Biochemist: The target is a DUF559 domain-containing protein from Eubacteriales: MTQDKIRQMLEELEIPFRYHHFSQKEMEDIPLPIAVWIIPGTENFHADGQTYHRIRKLEIELYTDDKDWELEEKLENILTKHGIAWEQTASEWLQSEKMWESLYEMEV

The starting antibody Fv, numbered sequentially along each chain, is: VH: QVQLVQSGAEVKKTGSSVKVSCKASGYTFTTSVIHWVRQAPGQALEWMGHFDPAQDRTKYNDKFKGRVTLTVDRSMSTAYMELSSLRSEDTAMYYCKTQYGNREYWGQGTMVTVSS VL: DIVMTQSPDSLAVSLGERATINCKSSQSVYDKVFLGDALTWYQQKPGQPPKLLIYWASNRASGVPDRFSGSGSGTDFTLTISSLQAEDVAVYYCQNSGINTRTFGQGTKVEIK

Predicted complex (target, then binder):
Amino acid sequence: MTQDKIRQMLEELEIPFRYHHFSQKEMEDIPLPIAVWIIPGTENFHADGQTYHRIRKLEIELYTDDKDWELEEKLENILTKHGIAWEQTASEWLQSEKMWESLYEMEV
Amino acid sequence: QVQLVQSGAEVKKTGSSVKVSCKASGYTFTTSVIHWVRQAPGQALEWMGHFDPAQDRTKYNDKFKGRVTLTVDRSMSTAYMELSSLRSEDTAMYYCKTQYGNREYWGQGTMVTVSS
Amino acid sequence: DIVMTQSPDSLAVSLGERATINCKSSQSVYDKVFLGDALTWYQQKPGQPPKLLIYWASNRASGVPDRFSGSGSGTDFTLTISSLQAEDVAVYYCQNSGINTRTFGQGTKVEIK
Repeated sequence: MTQDKIRQMLEELEIPFRYHHFSQKEMEDIPLPIAVWIIPGTENFHADGQTYHRIRKLEIELYTDDKDWELEEKLENILTKHGIAWEQTASEWLQSEKMWESLYEMEV
Repeated sequence: QVQLVQSGAEVKKTGSSVKVSCKASGYTFTTSVIHWVRQAPGQALEWMGHFDPAQDRTKYNDKFKGRVTLTVDRSMSTAYMELSSLRSEDTAMYYCKTQYGNREYWGQGTMVTVSS
Repeated sequence: DIVMTQSPDSLAVSLGERATINCKSSQSVYDKVFLGDALTWYQQKPGQPPKLLIYWASNRASGVPDRFSGSGSGTDFTLTISSLQAEDVAVYYCQNSGINTRTFGQGTKVEIK
């Protein structure tokens, strides 16, 4: 799956999402819920602007004010619609951040 | 030009409610979160909560324990803050604020005076 | 939740001299989503709403003079005015601007000596 196809798929979620992290230069106040997506082992890949054509593994991090069953189901349905076998690897309250984190791993 | 214009000063009795308006112009109302911040005379700033008009979601400062209600009227590009069960310590300047582009915009403030 | 403590409460500085304001948080204001410290500095003059100076601990807002700078990480932060000007007389606030907690310091009044 290509980067562009992953981005197009994540747009269906209709929440803010960014690769790896949100930029500190973005002054815009971005409230929860939000998502982050990561290609494991490619931390420098994004910085040089190269397109990664054969993405095999994908991680998605979902951050919400509380456990959001409806939003998690929406993400899971989007992934299933695109033929992706996903696994939720964690879903937990982050006490220090006062937010819920739901983690997904998949092969794309 | 982005602008936030708030309603005029209010004088209220303890136990009543106040509703402050914040009319936004110069940008697409649903693209930015509206925050409410108050400041009692001579005191520090205090965040009250925010409304996300894009997702129709709110977040409140727990200190207010359901006394604050944040709403919007999208057709009028206007945000509202309602504070109920008013106490004398609720006497303060109330501000709305938003961020758009790389700038932050504040309303002019609404003075709310609560007396018995 | 997160308490923001500024020091000093007031500061008198001669024109052209350096002003330094400290802000300490009761716990880390690091945001793992933005990979940075969610620490904001405001300036407020009498009868005016606050004006944004610094966001993400060290980023200067648009139109803010170069004499203003923010530094620090974790729980300890500093606002520096390298050469105080007459128009810099104001109260300065730090804020934890984290997603779920937004608390202000008590303020630091800066005056000309």

Structural biologist: All structures and binding outcomes here are computed predictions, and none has been measured.

Biochemist: The first mutant has light-chain swaps L:F34H and L:R102G. What do the original residues touch?

Structural biologist: L:F34, in CDR-L1, rests against target F22 and S23, its backbone hydrogen-bonding to Q24. L:R102, in CDR-L3, forms a salt bridge with target D29. Predicted affinity falls sharply from the start, our reference, and no reliable pose emerges. Losing hydrophobic packing and a charge pair together may be responsible.

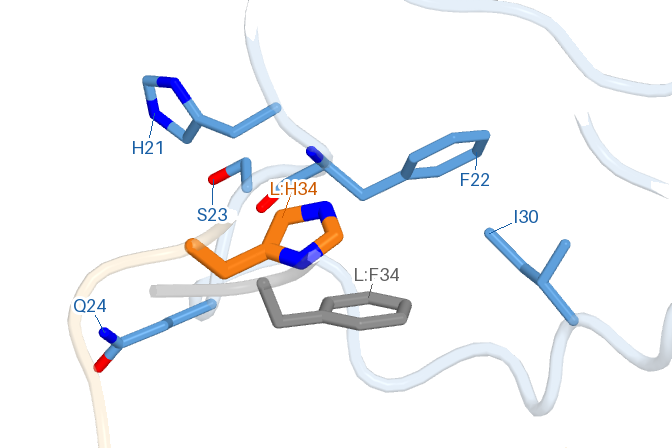
L:F34H overlaid on the reference pose near F22, S23 and Q24, with the old side chain gray, the new orange and target residues blue. Each close-up shows one of several predicted models, with close polar atoms joined by dashes; the discussion ignores those that don't recur across predictions.

Biochemist: What about heavy-chain H:G101I, with L:F34W and L:I99L?

Structural biologist: H:G101 has no consistent contact, L:F34 meets target F22, and L:I99 lies against L32. This mutant ranks far lower, with no dependable placement. Extra bulk could crowd the loops, but no single swap can be blamed.

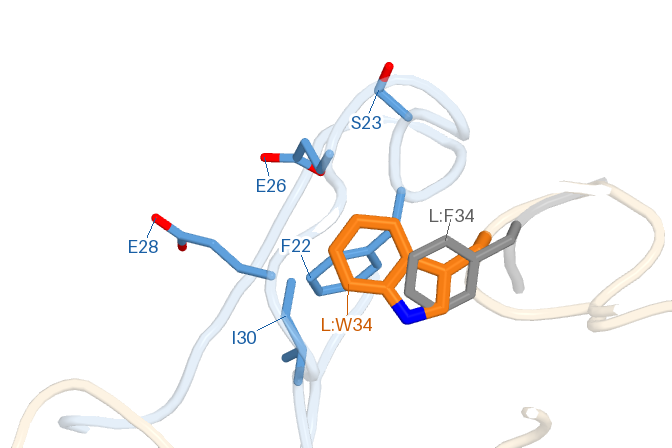
L:F34W overlaid on the reference pose near F22 and S23.

Biochemist: And H:V33I, H:D52E and L:L35A?

Structural biologist: Both heavy-chain residues touch target P31, while L:L35 contacts H21 and bonds to Q24 through its backbone. The modelled interface deteriorates. Those contacts survive, H:I33 also reaches D29, and H:R57 shifts from P33 and D68 to L32 and D65. The contacts offer no clear explanation.

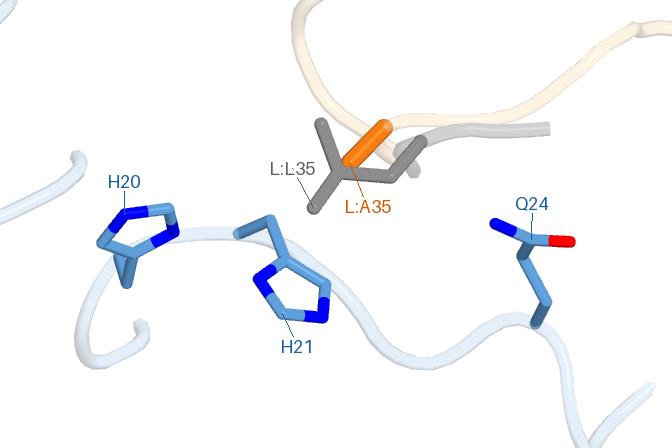
L:L35A with H20, H21 and Q24.

Biochemist: How do L:N100E and L:R102Y fare?

Structural biologist: L:N100 touches target L32 and K98 and hydrogen-bonds to the K98 backbone, while L:R102 pairs with D29. The combination is predicted to be strongly deleterious, leaving the pose uncertain. Adding an acid and removing a base may suit this acidic target poorly.

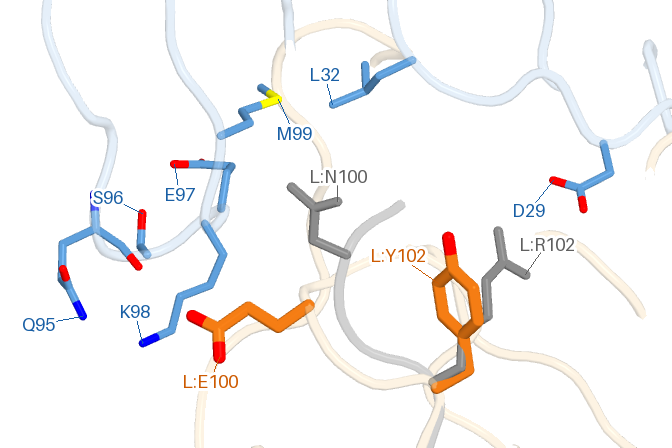
L:N100E and L:R102Y overlaid on the reference pose near D29, L32 and K98.

Biochemist: Suppose CDR-H3 takes H:Q99R and H:E104R.

Structural biologist: H:Q99 hydrogen-bonds to the target's D29 backbone, and H:E104 grazes M27. Predicted affinity falls steeply, and no convincing complex forms. Despite the nearby acids, two arginines may not fit here.

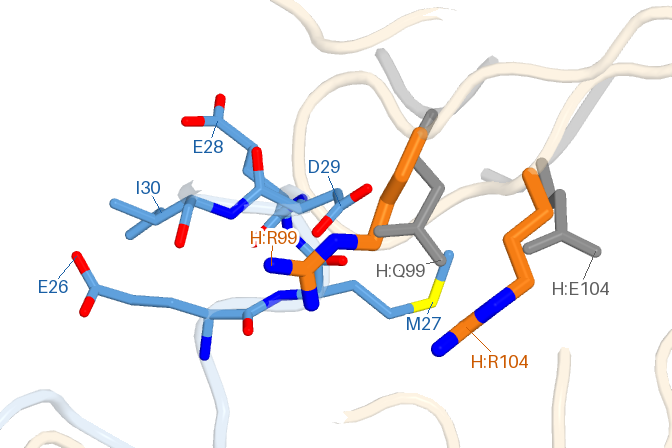
H:Q99R and H:E104R overlaid on the reference pose near M27, E28 and D29.

Biochemist: What happens with H:R57K and L:F34E?

Structural biologist: H:R57, in CDR-H2, leans on target P33 and pairs with D68, while L:F34 covers F22 and S23. The mutant ranks much lower, its placement unresolved. Lysine keeps the charge, so glutamate against the F22 ring is the likelier, though unproven, cause.

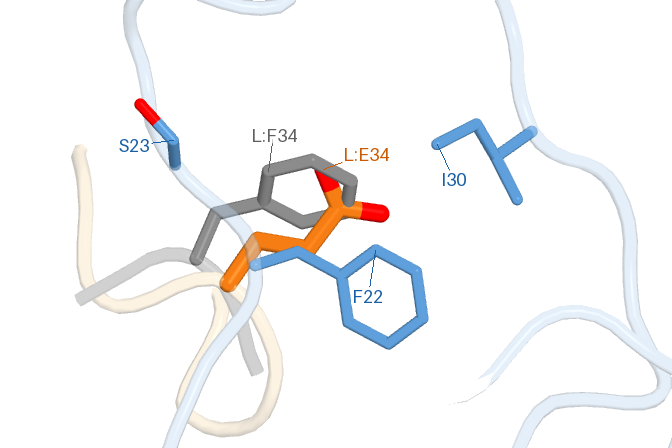
L:F34E overlaid on the reference pose near F22, S23 and I30.

Biochemist: And L:Y55G with L:I99T?

Structural biologist: Framework residue L:Y55 lies against target M27, and L:I99 against L32. The modelled interface deteriorates severely, yielding no trustworthy pose. Both swaps remove nonpolar surface that probably shields those hydrophobic residues.

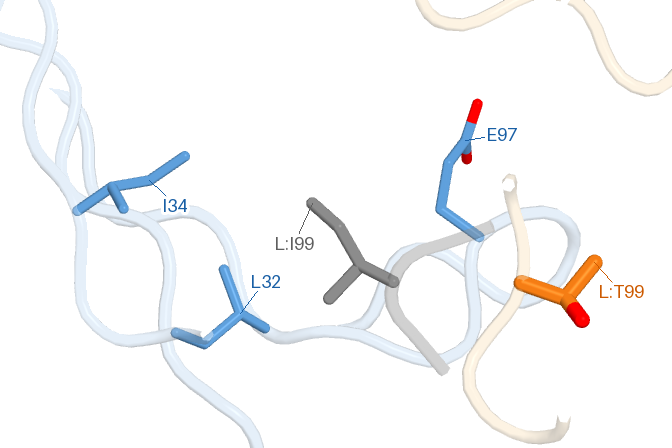
L:I99T overlaid on the reference pose near L32 and I34.

Biochemist: What of H:N102I with L:Y55F?

Structural biologist: H:N102 brushes target M27, which L:Y55 contacts more fully. Predicted affinity falls a long way, and the binding position is unclear. Both swaps remove polar groups, which may matter beside this exposed loop.

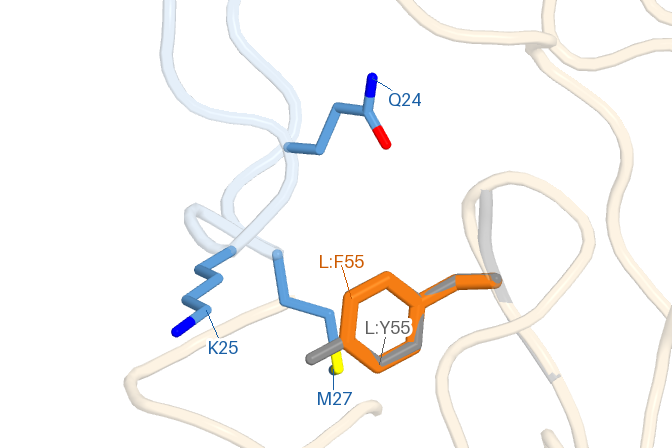
L:Y55F overlaid on the reference pose near Q24, K25 and M27.

Biochemist: How about H:Q99A, L:F34Y and L:N100G?

Structural biologist: H:Q99 and L:N100 bond to the target backbone at D29 and K98, and L:F34 meets F22 and S23. The trio is predicted to be highly deleterious, with no credible pose. Trimming two hydrogen-bonding residues could account for that.

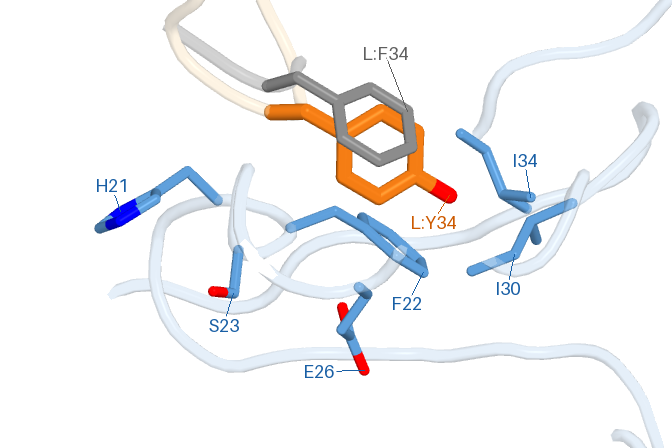
L:F34Y overlaid on the reference pose near F22 and S23.

Biochemist: What follows from L:V33P and L:L35E?

Structural biologist: L:V33 nestles against target F22, I34 and Y63, with a backbone-to-backbone hydrogen bond to F22. L:L35 contacts H21 and Q24. The mutant ranks far lower and cannot be placed reliably. Proline lacks an amide hydrogen and may disrupt the backbone pairing, though glutamate could contribute.

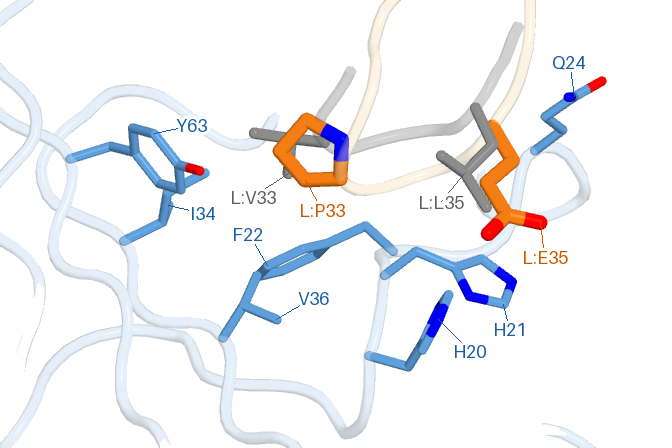
L:V33P and L:L35E overlaid on the reference pose near H21, F22, I34 and Y63.

Biochemist: And H:R103Q with L:D31S?

Structural biologist: H:R103 only skims target M27, and L:D31 has no lasting contact. The modelled interface improves, making this the new reference. H:Q103 still skims M27, while L:S31 grazes E97. L:T101 gains contact with E97, and H:K59 loses its salt bridge to D65. Removing an acid near E97 may ease repulsion, though neither swap is tested alone.

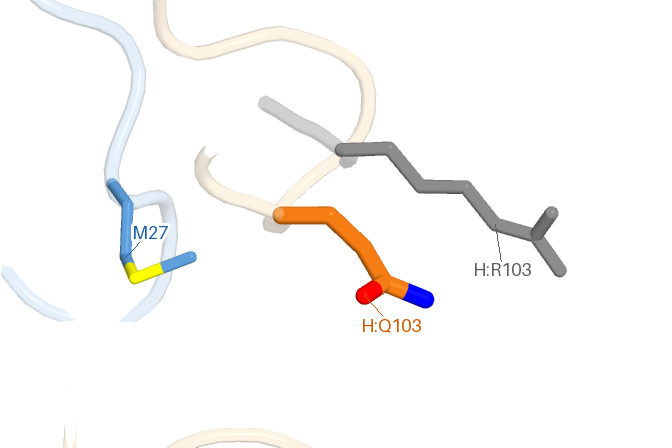
H:R103Q with M27.

Biochemist: On that background, what do H:A54K, H:Q55R and L:F34Y do?

Structural biologist: H:A54 makes no regular contact, H:Q55 touches target P33, and L:F34 now contacts F22 and Q24. Predicted affinity rises, and all three swaps join the reference. H:R55 reaches P16 and hydrogen-bonds to the backbone of P31 and P33, plausibly because arginine is long and rich in donors. L:Y34 adds S23, L:K32 settles against E101, and H:K54 stays free. Tyrosine is thus compatible here, suggesting its earlier partners or background were the problem.

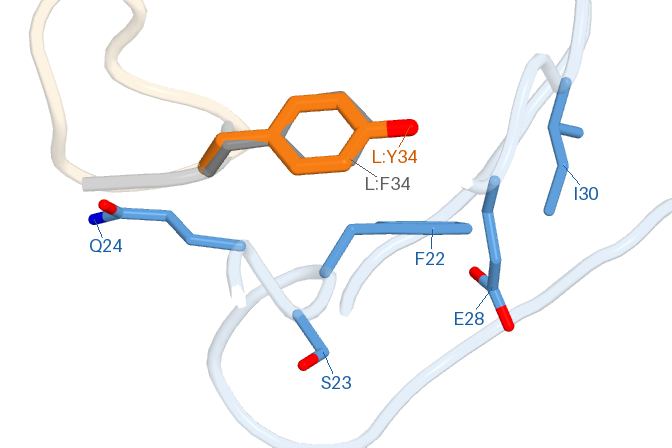
L:F34Y with F22, S23 and Q24.

Biochemist: What about H:T58P, H:E104Q and L:R102K?

Structural biologist: H:T58 has no persistent contact, H:E104 grazes target M27, and L:R102 pairs with D29. The set is predicted to be roughly neutral, so the reference stands. H:P58 remains free and H:Q104 still grazes M27. L:K102 loses the salt bridge, and H:R55 trades its P16 contact and backbone bonds for packing against P33. H:Q99 gains a bond to the M27 backbone, perhaps compensating. The lost interactions therefore seem dispensable in this combination.

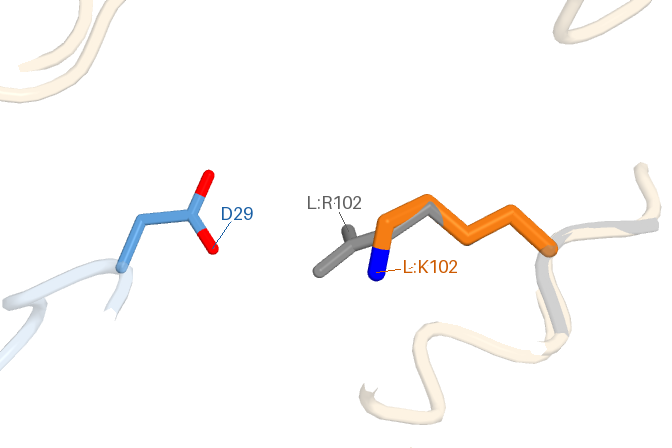
L:R102K with D29.

Biochemist: And L:L35K with L:N100G?

Structural biologist: L:L35 contacts target H21 and Q24, while L:N100 now hydrogen-bonds to D65 as well as the K98 backbone. This mutant ranks lower than the reference. L:K35 keeps its contacts and adds H20, but L:G100 merely brushes E97. L:T101 loses E97, whereas L:K32 bonds to it and H:K59 regains D65. The missing asparagine bonds may outweigh those gains.

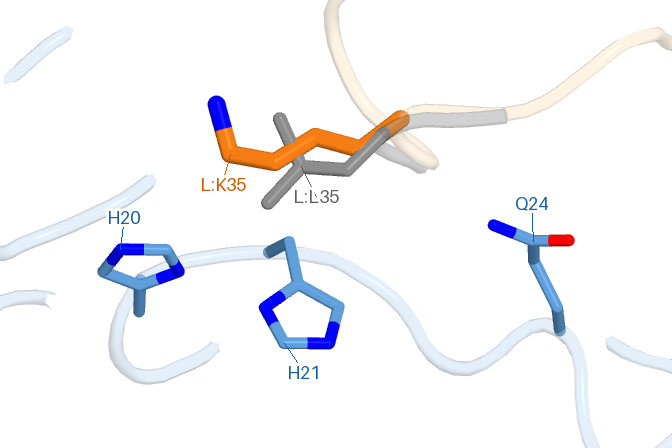
L:L35K with H20, H21 and Q24.

Biochemist: How do H:Q99L and L:S31Y compare?

Structural biologist: In the reference, H:Q99 rests against target D29, and L:S31 lightly touches E97. Predicted affinity falls. H:L99 spreads across M27, E28 and D29, and L:Y31 presses on E97. L:L35 gains H20 and L:I99 gains M99, but packing loosens between L:K32 and E101, and between L:Y34 and S23. Bulky, largely nonpolar groups may be poor partners for these acids.

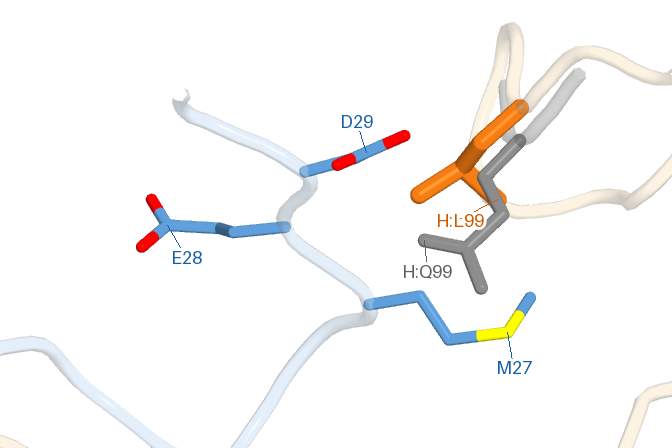
H:Q99L with M27, E28 and D29.

Biochemist: Which design is best overall?

Structural biologist: The reference carrying H:A54K, H:Q55R, H:R103Q, L:D31S and L:F34Y ranks far higher than the start, with a confidently modelled interface: VH: QVQLVQSGAEVKKTGSSVKVSCKASGYTFTTSVIHWVRQAPGQALEWMGHFDPKRDRTKYNDKFKGRVTLTVDRSMSTAYMELSSLRSEDTAMYYCKTQYGNQEYWGQGTMVTVSS VL: DIVMTQSPDSLAVSLGERATINCKSSQSVYSKVYLGDALTWYQQKPGQPPKLLIYWASNRASGVPDRFSGSGSGTDFTLTISSLQAEDVAVYYCQNSGINTRTFGQGTKVEIK

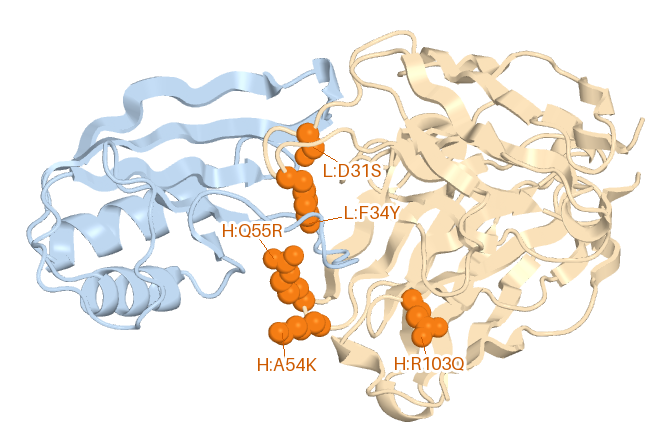
The final complex, with the target pale blue, the binder pale orange and changed side chains as orange spheres.

Biochemist: So what does this target want?

Structural biologist: The predictions favor a CDR-L1 that pairs with the target backbone at F22, with L:V33 against F22, I34 and Y63, tyrosine or phenylalanine at L:34, and leucine at L:35. They favor hydrophobic cover for M27 from L:L52 and L:Y55, for L32 from L:I99, and for P31 from H:V33.

Around these, they favor polar partners: H:H35, H:Q99 and L:R102 at D29, H:R57 and L:N100 at D65, L:K32 at E101, and H:R55 along the backbone of P31 and P33. A small, uncharged residue seems to suit L:31.

They discourage proline or added acids in CDR-L1, shrinking L:Y55, L:I99 or L:N100, and replacing H:Q99 with alanine, leucine or arginine. Every mutant combines swaps, so these individual preferences remain inferences.